The nanobody covered a surface of its target, a DUF3173 domain-containing protein from Bacillota, where the end of a helix and the following loop lay beside a short strand. Acidic side chains, hydrophobic patches and exposed backbone all contributed to this site. All structures and binding effects described here were computed rather than measured.

The target sequence was: MIKTVTKDDLIELGFSPGTARKIIHTGKVLLVNRGFAIYNNKRIGTIPATIAEELLGIELQKEA

The starting nanobody sequence was: QVQLVETGGGLVQPGGSLRLSCTASGFTFSDYLMRWVRQAPGKGLEWLSGISRSGHIRTYADSVKGRFTISRDNAKNTLYLQMNSLQPDDTAVYFCAAGKPNDGDGPNLLAGMDYWGQGTQVTVSS

Residues were numbered sequentially along each chain, not by an antibody scheme. Initially, the binder's CDR2 and adjoining framework followed the target strand, with His56, Arg58 and Tyr60 forming backbone hydrogen bonds to target Glu63, Gln61 and Glu59, respectively. Binder Arg35 bonded to the backbone of target Leu13, while CDR3 reached target Ser16 and Thr19.

## Arg58Gly

Binder Arg58, in CDR2, hydrogen-bonded to target Gln61 in addition to pairing with its backbone. Arg58Gly in the binder weakened predicted binding. The mutant could not be placed reliably, so its contacts were unknown, but glycine's flexibility may have loosened a segment that needed to lie along the target strand.

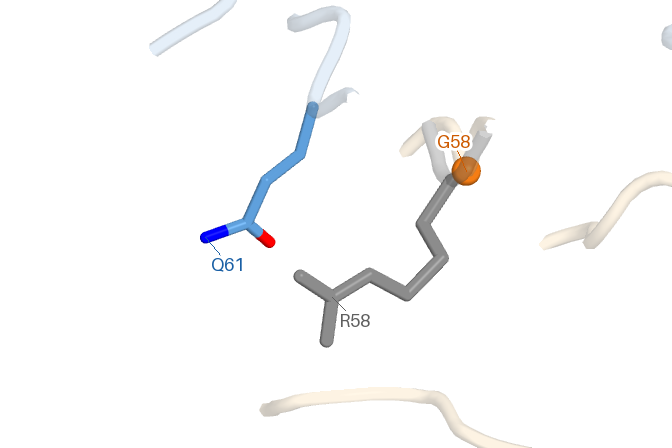
Arg58Gly beside target Gln61, with the old side chain in gray, the new residue in orange and the target in blue. Here and below, any dashes link polar atoms that lie close in one sampled model; only those that persist from model to model count as bonds in the text.

## Arg58Leu

Arg58Leu replaced the same partner of target Gln61 with a branched hydrophobic residue. The prediction was far worse binding than for the starting design. No dependable model of the complex emerged. Leucine, like glycine, lacks a polar side chain, which suggested that this position preferred one.

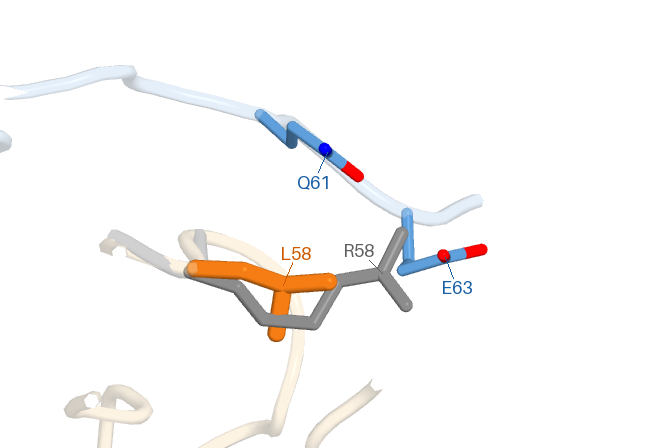
Arg58Leu with target Gln61 and Glu63.

## Arg53Asn

Binder Arg53, in CDR2, formed a salt bridge with Glu12 on the target helix. In the computed comparison, the Arg53Asn mutant bound less favorably than the starting design. Its placement was uncertain, but a short, neutral asparagine cannot form a salt bridge, and that loss was the likely cause.

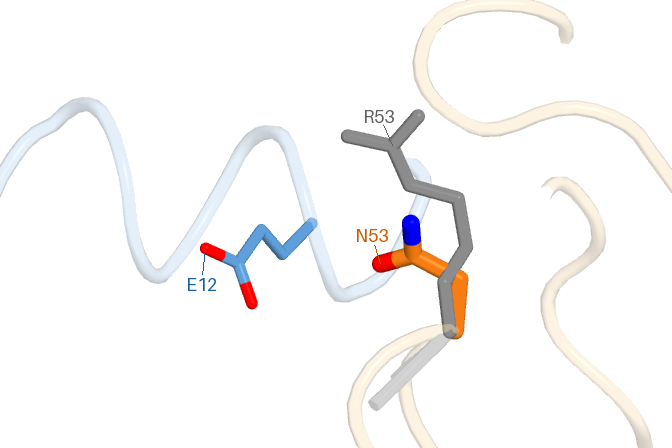
Arg53Asn with target Glu12.

## Gly104Pro

In CDR3, binder Gly104 shared a backbone hydrogen bond with target Ser16. Gly104Pro, when placed in the starting design, shifted predicted binding unfavorably. The new contacts could not be established. Proline restricts the backbone and lacks an amide hydrogen, and either property could have disturbed pairing with the target loop.

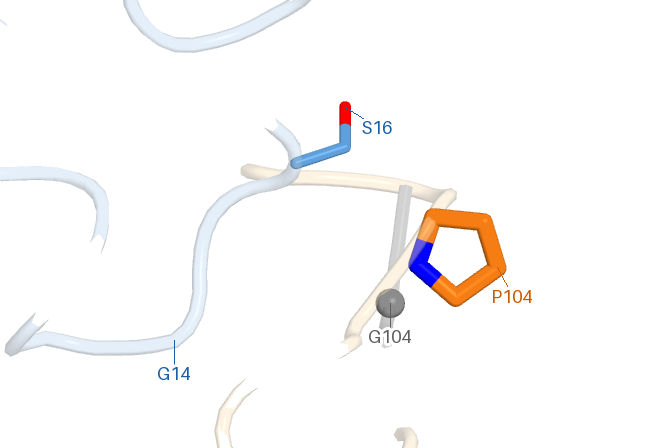
Gly104Pro with target Gly14 and Ser16.

## Arg58Glu

Arg58Glu reversed the charge of the binder residue paired with target Gln61. The predicted affinity roughly equalled that of the starting design, which was retained. Glu58 kept the backbone pairing but lost arginine's additional hydrogen bond. Taken with glycine and leucine, this implied that a long polar side chain mattered more than positive charge.

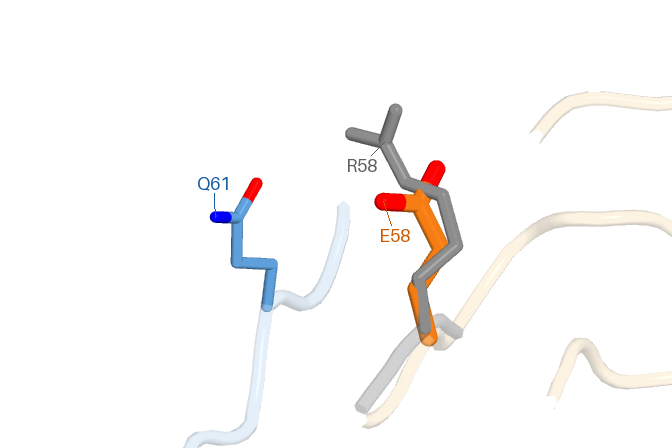
Arg58Glu with target Gln61.

## Asp105Asn

Asp105Asn neutralized the CDR3 residue that hydrogen-bonded to target Thr19. Computed binding was essentially unaltered, and the substitution was not kept. Asn105 lost that bond and only grazed target Gly14, so neither the charge nor the Thr19 contact appeared to contribute much.

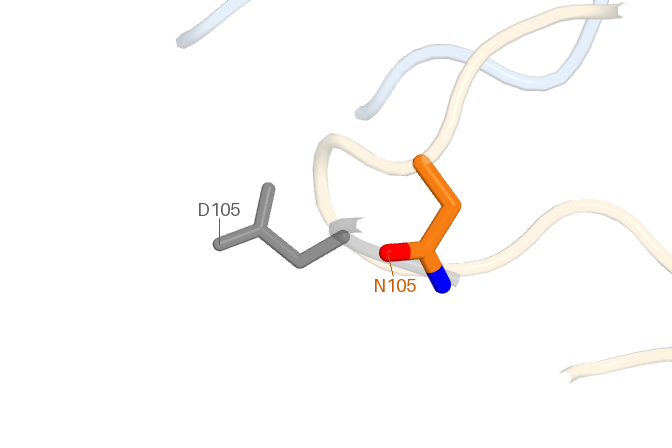
Asp105Asn, with the old binder laid onto the new pose and no target residue near enough to draw.

## Asn102Gly

Binder Asn102, in CDR3, made only glancing contact with target Ile11, Phe15, Ser16 and Pro17. Asn102Gly strengthened predicted binding, and the mutant became the best design so far. Gly102 formed a backbone hydrogen bond with target Ile11, and binder Gly104 gained one with target Gly14. Removing the side chain probably let CDR3 settle closer to the target backbone.

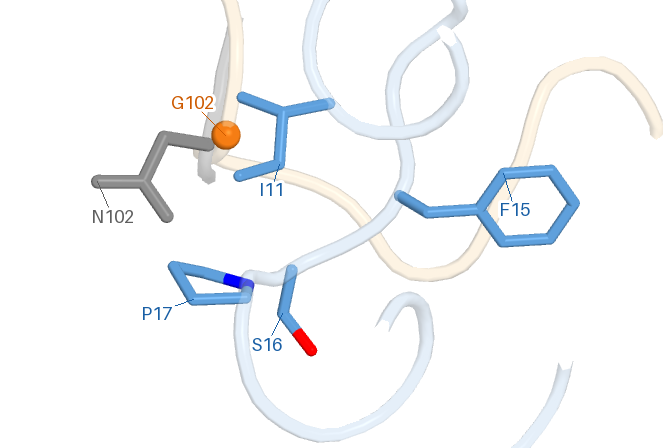
Asn102Gly with target Ile11, Phe15, Ser16 and Pro17.

## Ser52Lys

Ser52Lys put a long, positive side chain in CDR2 where serine had lightly touched target Glu12. The predicted result was far worse than the best design so far. No trustworthy pose was obtained. Although lysine complements the nearby acid in charge, there may have been too little room for it.

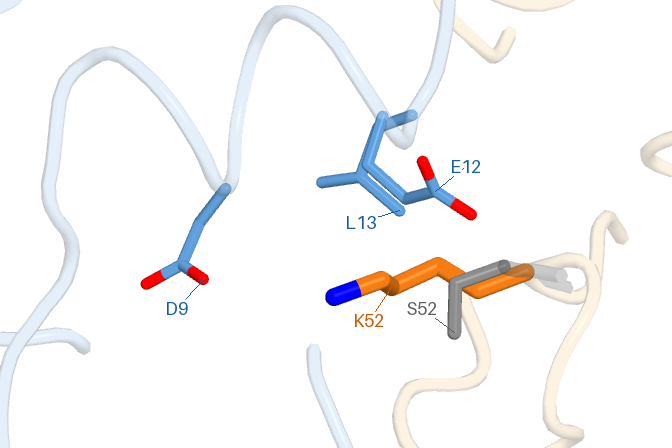
Ser52Lys with target Asp9, Glu12 and Leu13.

## Gly104Gln

Binder Gly104 now shared a backbone hydrogen bond with target Gly14. In the modelled complex, the Gly104Gln mutant bound far more favorably than the best design so far, and it was carried forward. Gln104 paired with the backbones of target Gly14 and Ser16 and rested against Phe15. Binder Gly102 and Asp103 gained backbone bonds to target Gly14, and Asp105 bonded to target Ser16.

Packing on the aromatic ring plausibly steadied CDR3 in a shape suited to this network. That apparently outweighed the loss of packing between binder Ile57 and target Lys62, and between binder Tyr60 and target Glu59.

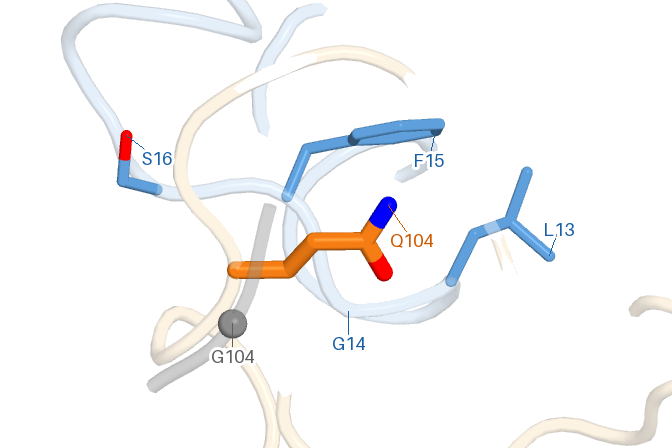
Gly104Gln with target Leu13, Gly14, Phe15 and Ser16.

## Gly102Tyr

Gly102Tyr introduced an aromatic ring where the binder's glycine bonded to the backbones of target Ile11 and Gly14. Placed in the best design so far, it caused a large unfavorable shift in predicted binding. Tyr102 lay against target Ile11 and Pro17, and binder Gln104 gained packing on target Gly14, but binder residues 102 and 103 lost their backbone bonds. The added bulk seemed to prevent close backbone pairing, as asparagine may have done.

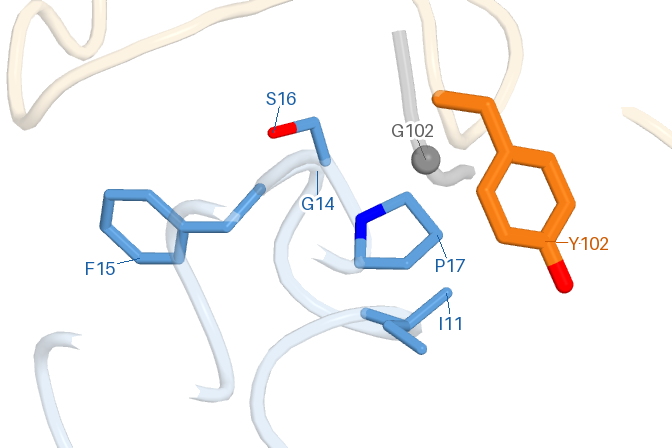
Gly102Tyr with target Ile11 and the stretch from Gly14 to Pro17.

## Leu33Asp

Binder Leu33, in CDR1, brushed target Glu12, Leu13 and Gly14. The affinity predicted for Leu33Asp trailed that of the best design so far by a wide margin. Without a reliable structure the cause remained conjectural, but aspartate would have removed hydrophobic surface near target Leu13 and brought a negative charge toward Glu12.

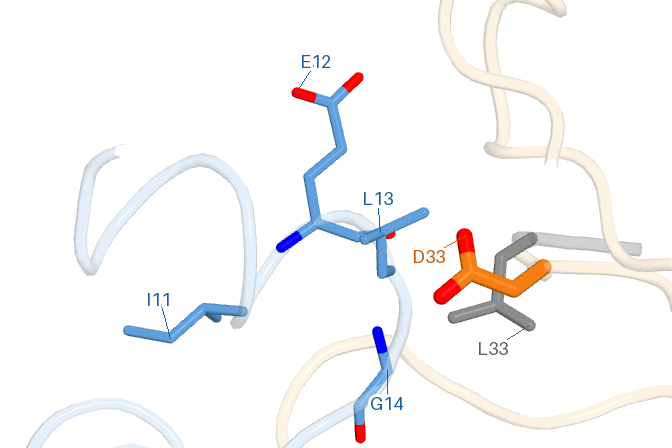
Leu33Asp with target Ile11, Glu12, Leu13 and Gly14.

## Pro107Thr

Binder Pro107, in CDR3, made marginal contact with target Phe15. Tighter binding was computed for Pro107Thr, which joined the best design so far. Thr107 nestled against target Phe15, Ile23 and Leu56. Releasing proline's constraint may have allowed the small, branched threonine to reach this hydrophobic patch.

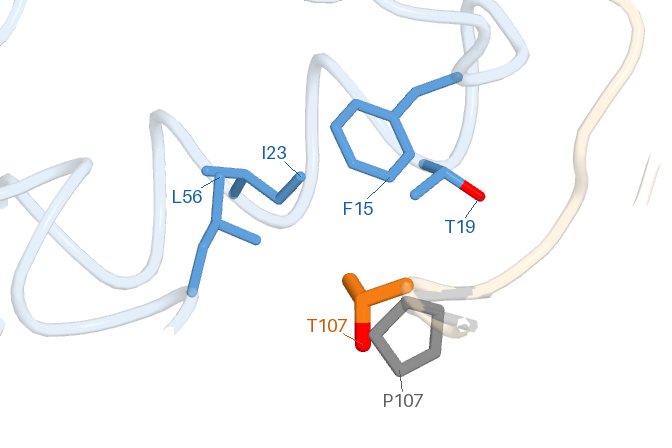
Pro107Thr with target Phe15, Thr19, Ile23 and Leu56.

## Asp103Gly

Binder Asp103, in CDR3, paired with target Gly14 backbone to backbone. Asp103Gly left predicted binding about where it was and was not adopted. Gly103 preserved that bond, although binder Gly102 lost its own to target Gly14. Position 103 therefore seemed to act mainly through its backbone.

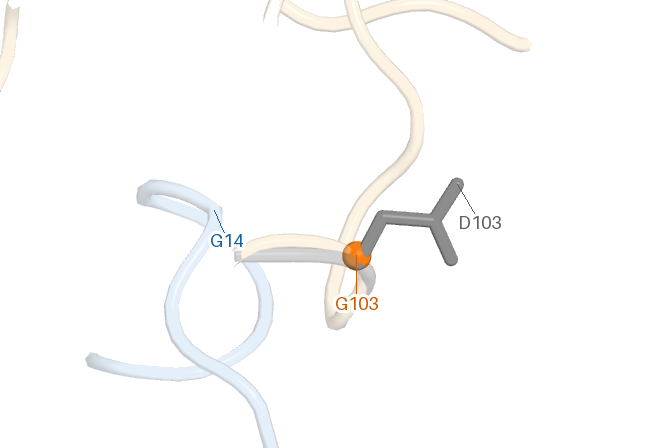
Asp103Gly with target Gly14.

## Gln104Ser

Gln104Ser shortened the binder residue that lay against target Phe15 and bonded to Gly14 and Ser16. Predicted binding was worse than that of the best design so far. Ser104 retained the backbone bonds but not the Phe15 packing, and binder Gly102 lost its bond to target Gly14. This supported the inference that glutamine's reach, absent in glycine, proline and serine, helped organize the loop.

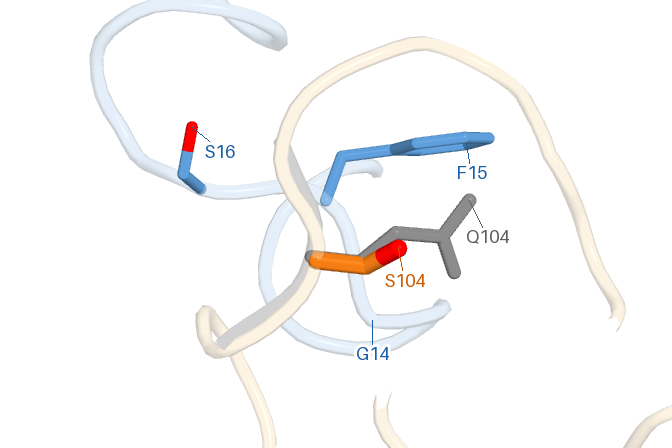
Gln104Ser with target Gly14, Phe15 and Ser16.

## Lys100Leu

Binder Lys100, in CDR3, scarcely reached target Gly14. As modelled, the Lys100Leu mutant bound about as favorably as the best design so far, and lysine was retained. Leu100 was similarly peripheral, which probably explained why exchanging a charged side chain for a hydrophobic one mattered little.

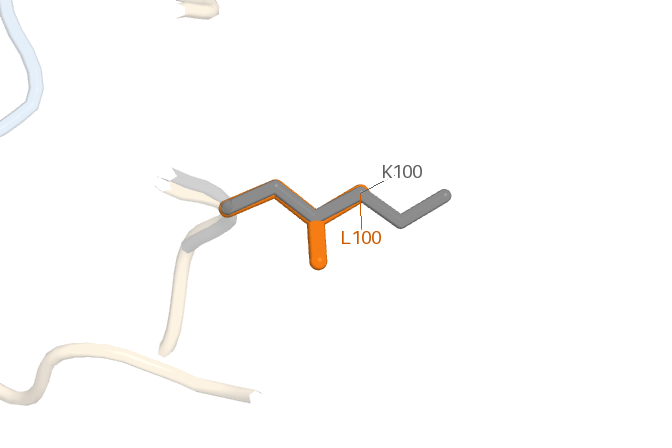
Lys100Leu, with no target residue near enough to draw.

## Ile57Glu

Binder Ile57, in CDR2, sat against target Asp9, Leu13 and Leu60. Introducing Ile57Glu into the best design so far shifted predicted binding unfavorably. Glu57 still touched target Asp9, bringing like charges together, but no longer packed against the leucines. Repulsion and lost hydrophobic contact probably both contributed.

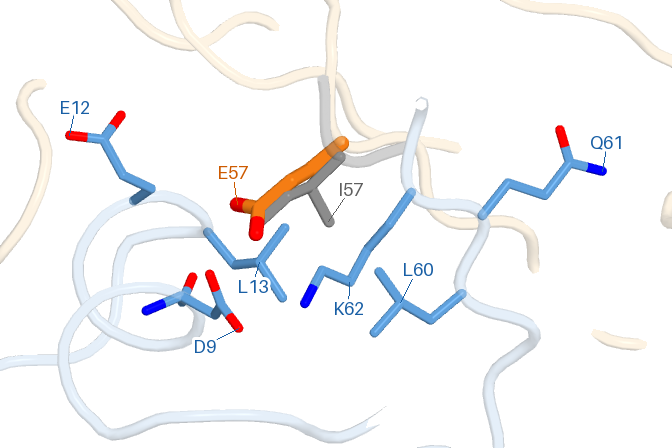
Ile57Glu with nearby target residues, including Asp9, Leu13 and Leu60.

## What the target wanted from a binder

The best design overall was Asn102Gly/Gly104Gln/Pro107Thr. It had a confidently modelled interface and was predicted to bind far better than the starting nanobody.

Its sequence was: QVQLVETGGGLVQPGGSLRLSCTASGFTFSDYLMRWVRQAPGKGLEWLSGISRSGHIRTYADSVKGRFTISRDNAKNTLYLQMNSLQPDDTAVYFCAAGKPGDQDGTNLLAGMDYWGQGTQVTVSS

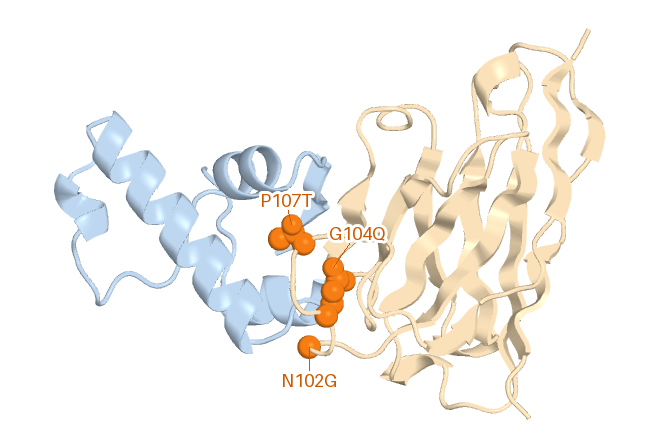
The final complex, with the target in pale blue, the binder in pale orange and side chains differing from the start as orange spheres.

The predictions favored a binder that paired with exposed target backbone at both the loop and the strand. At the loop, this meant glycine at binder position 102 for close approach, glutamine at 104 to reach target Phe15, and threonine at 107 against target Phe15, Ile23 and Leu56. Along the strand, binder residues 56, 58 and 60 supplied backbone bonds, with a long polar side chain of either charge preferred at 58. At the helix, the models favored a positive Arg53 opposite target Glu12, and hydrophobic Leu33 and Ile57 against target Leu13.

The predictions argued against acids at binder positions 33 and 57, bulk at 52 and 102, proline or a short side chain at 104, and glycine or leucine at 58. Positions 100, 103 and 105 tolerated the substitutions tried, each of which removed a charge without appreciably changing computed binding.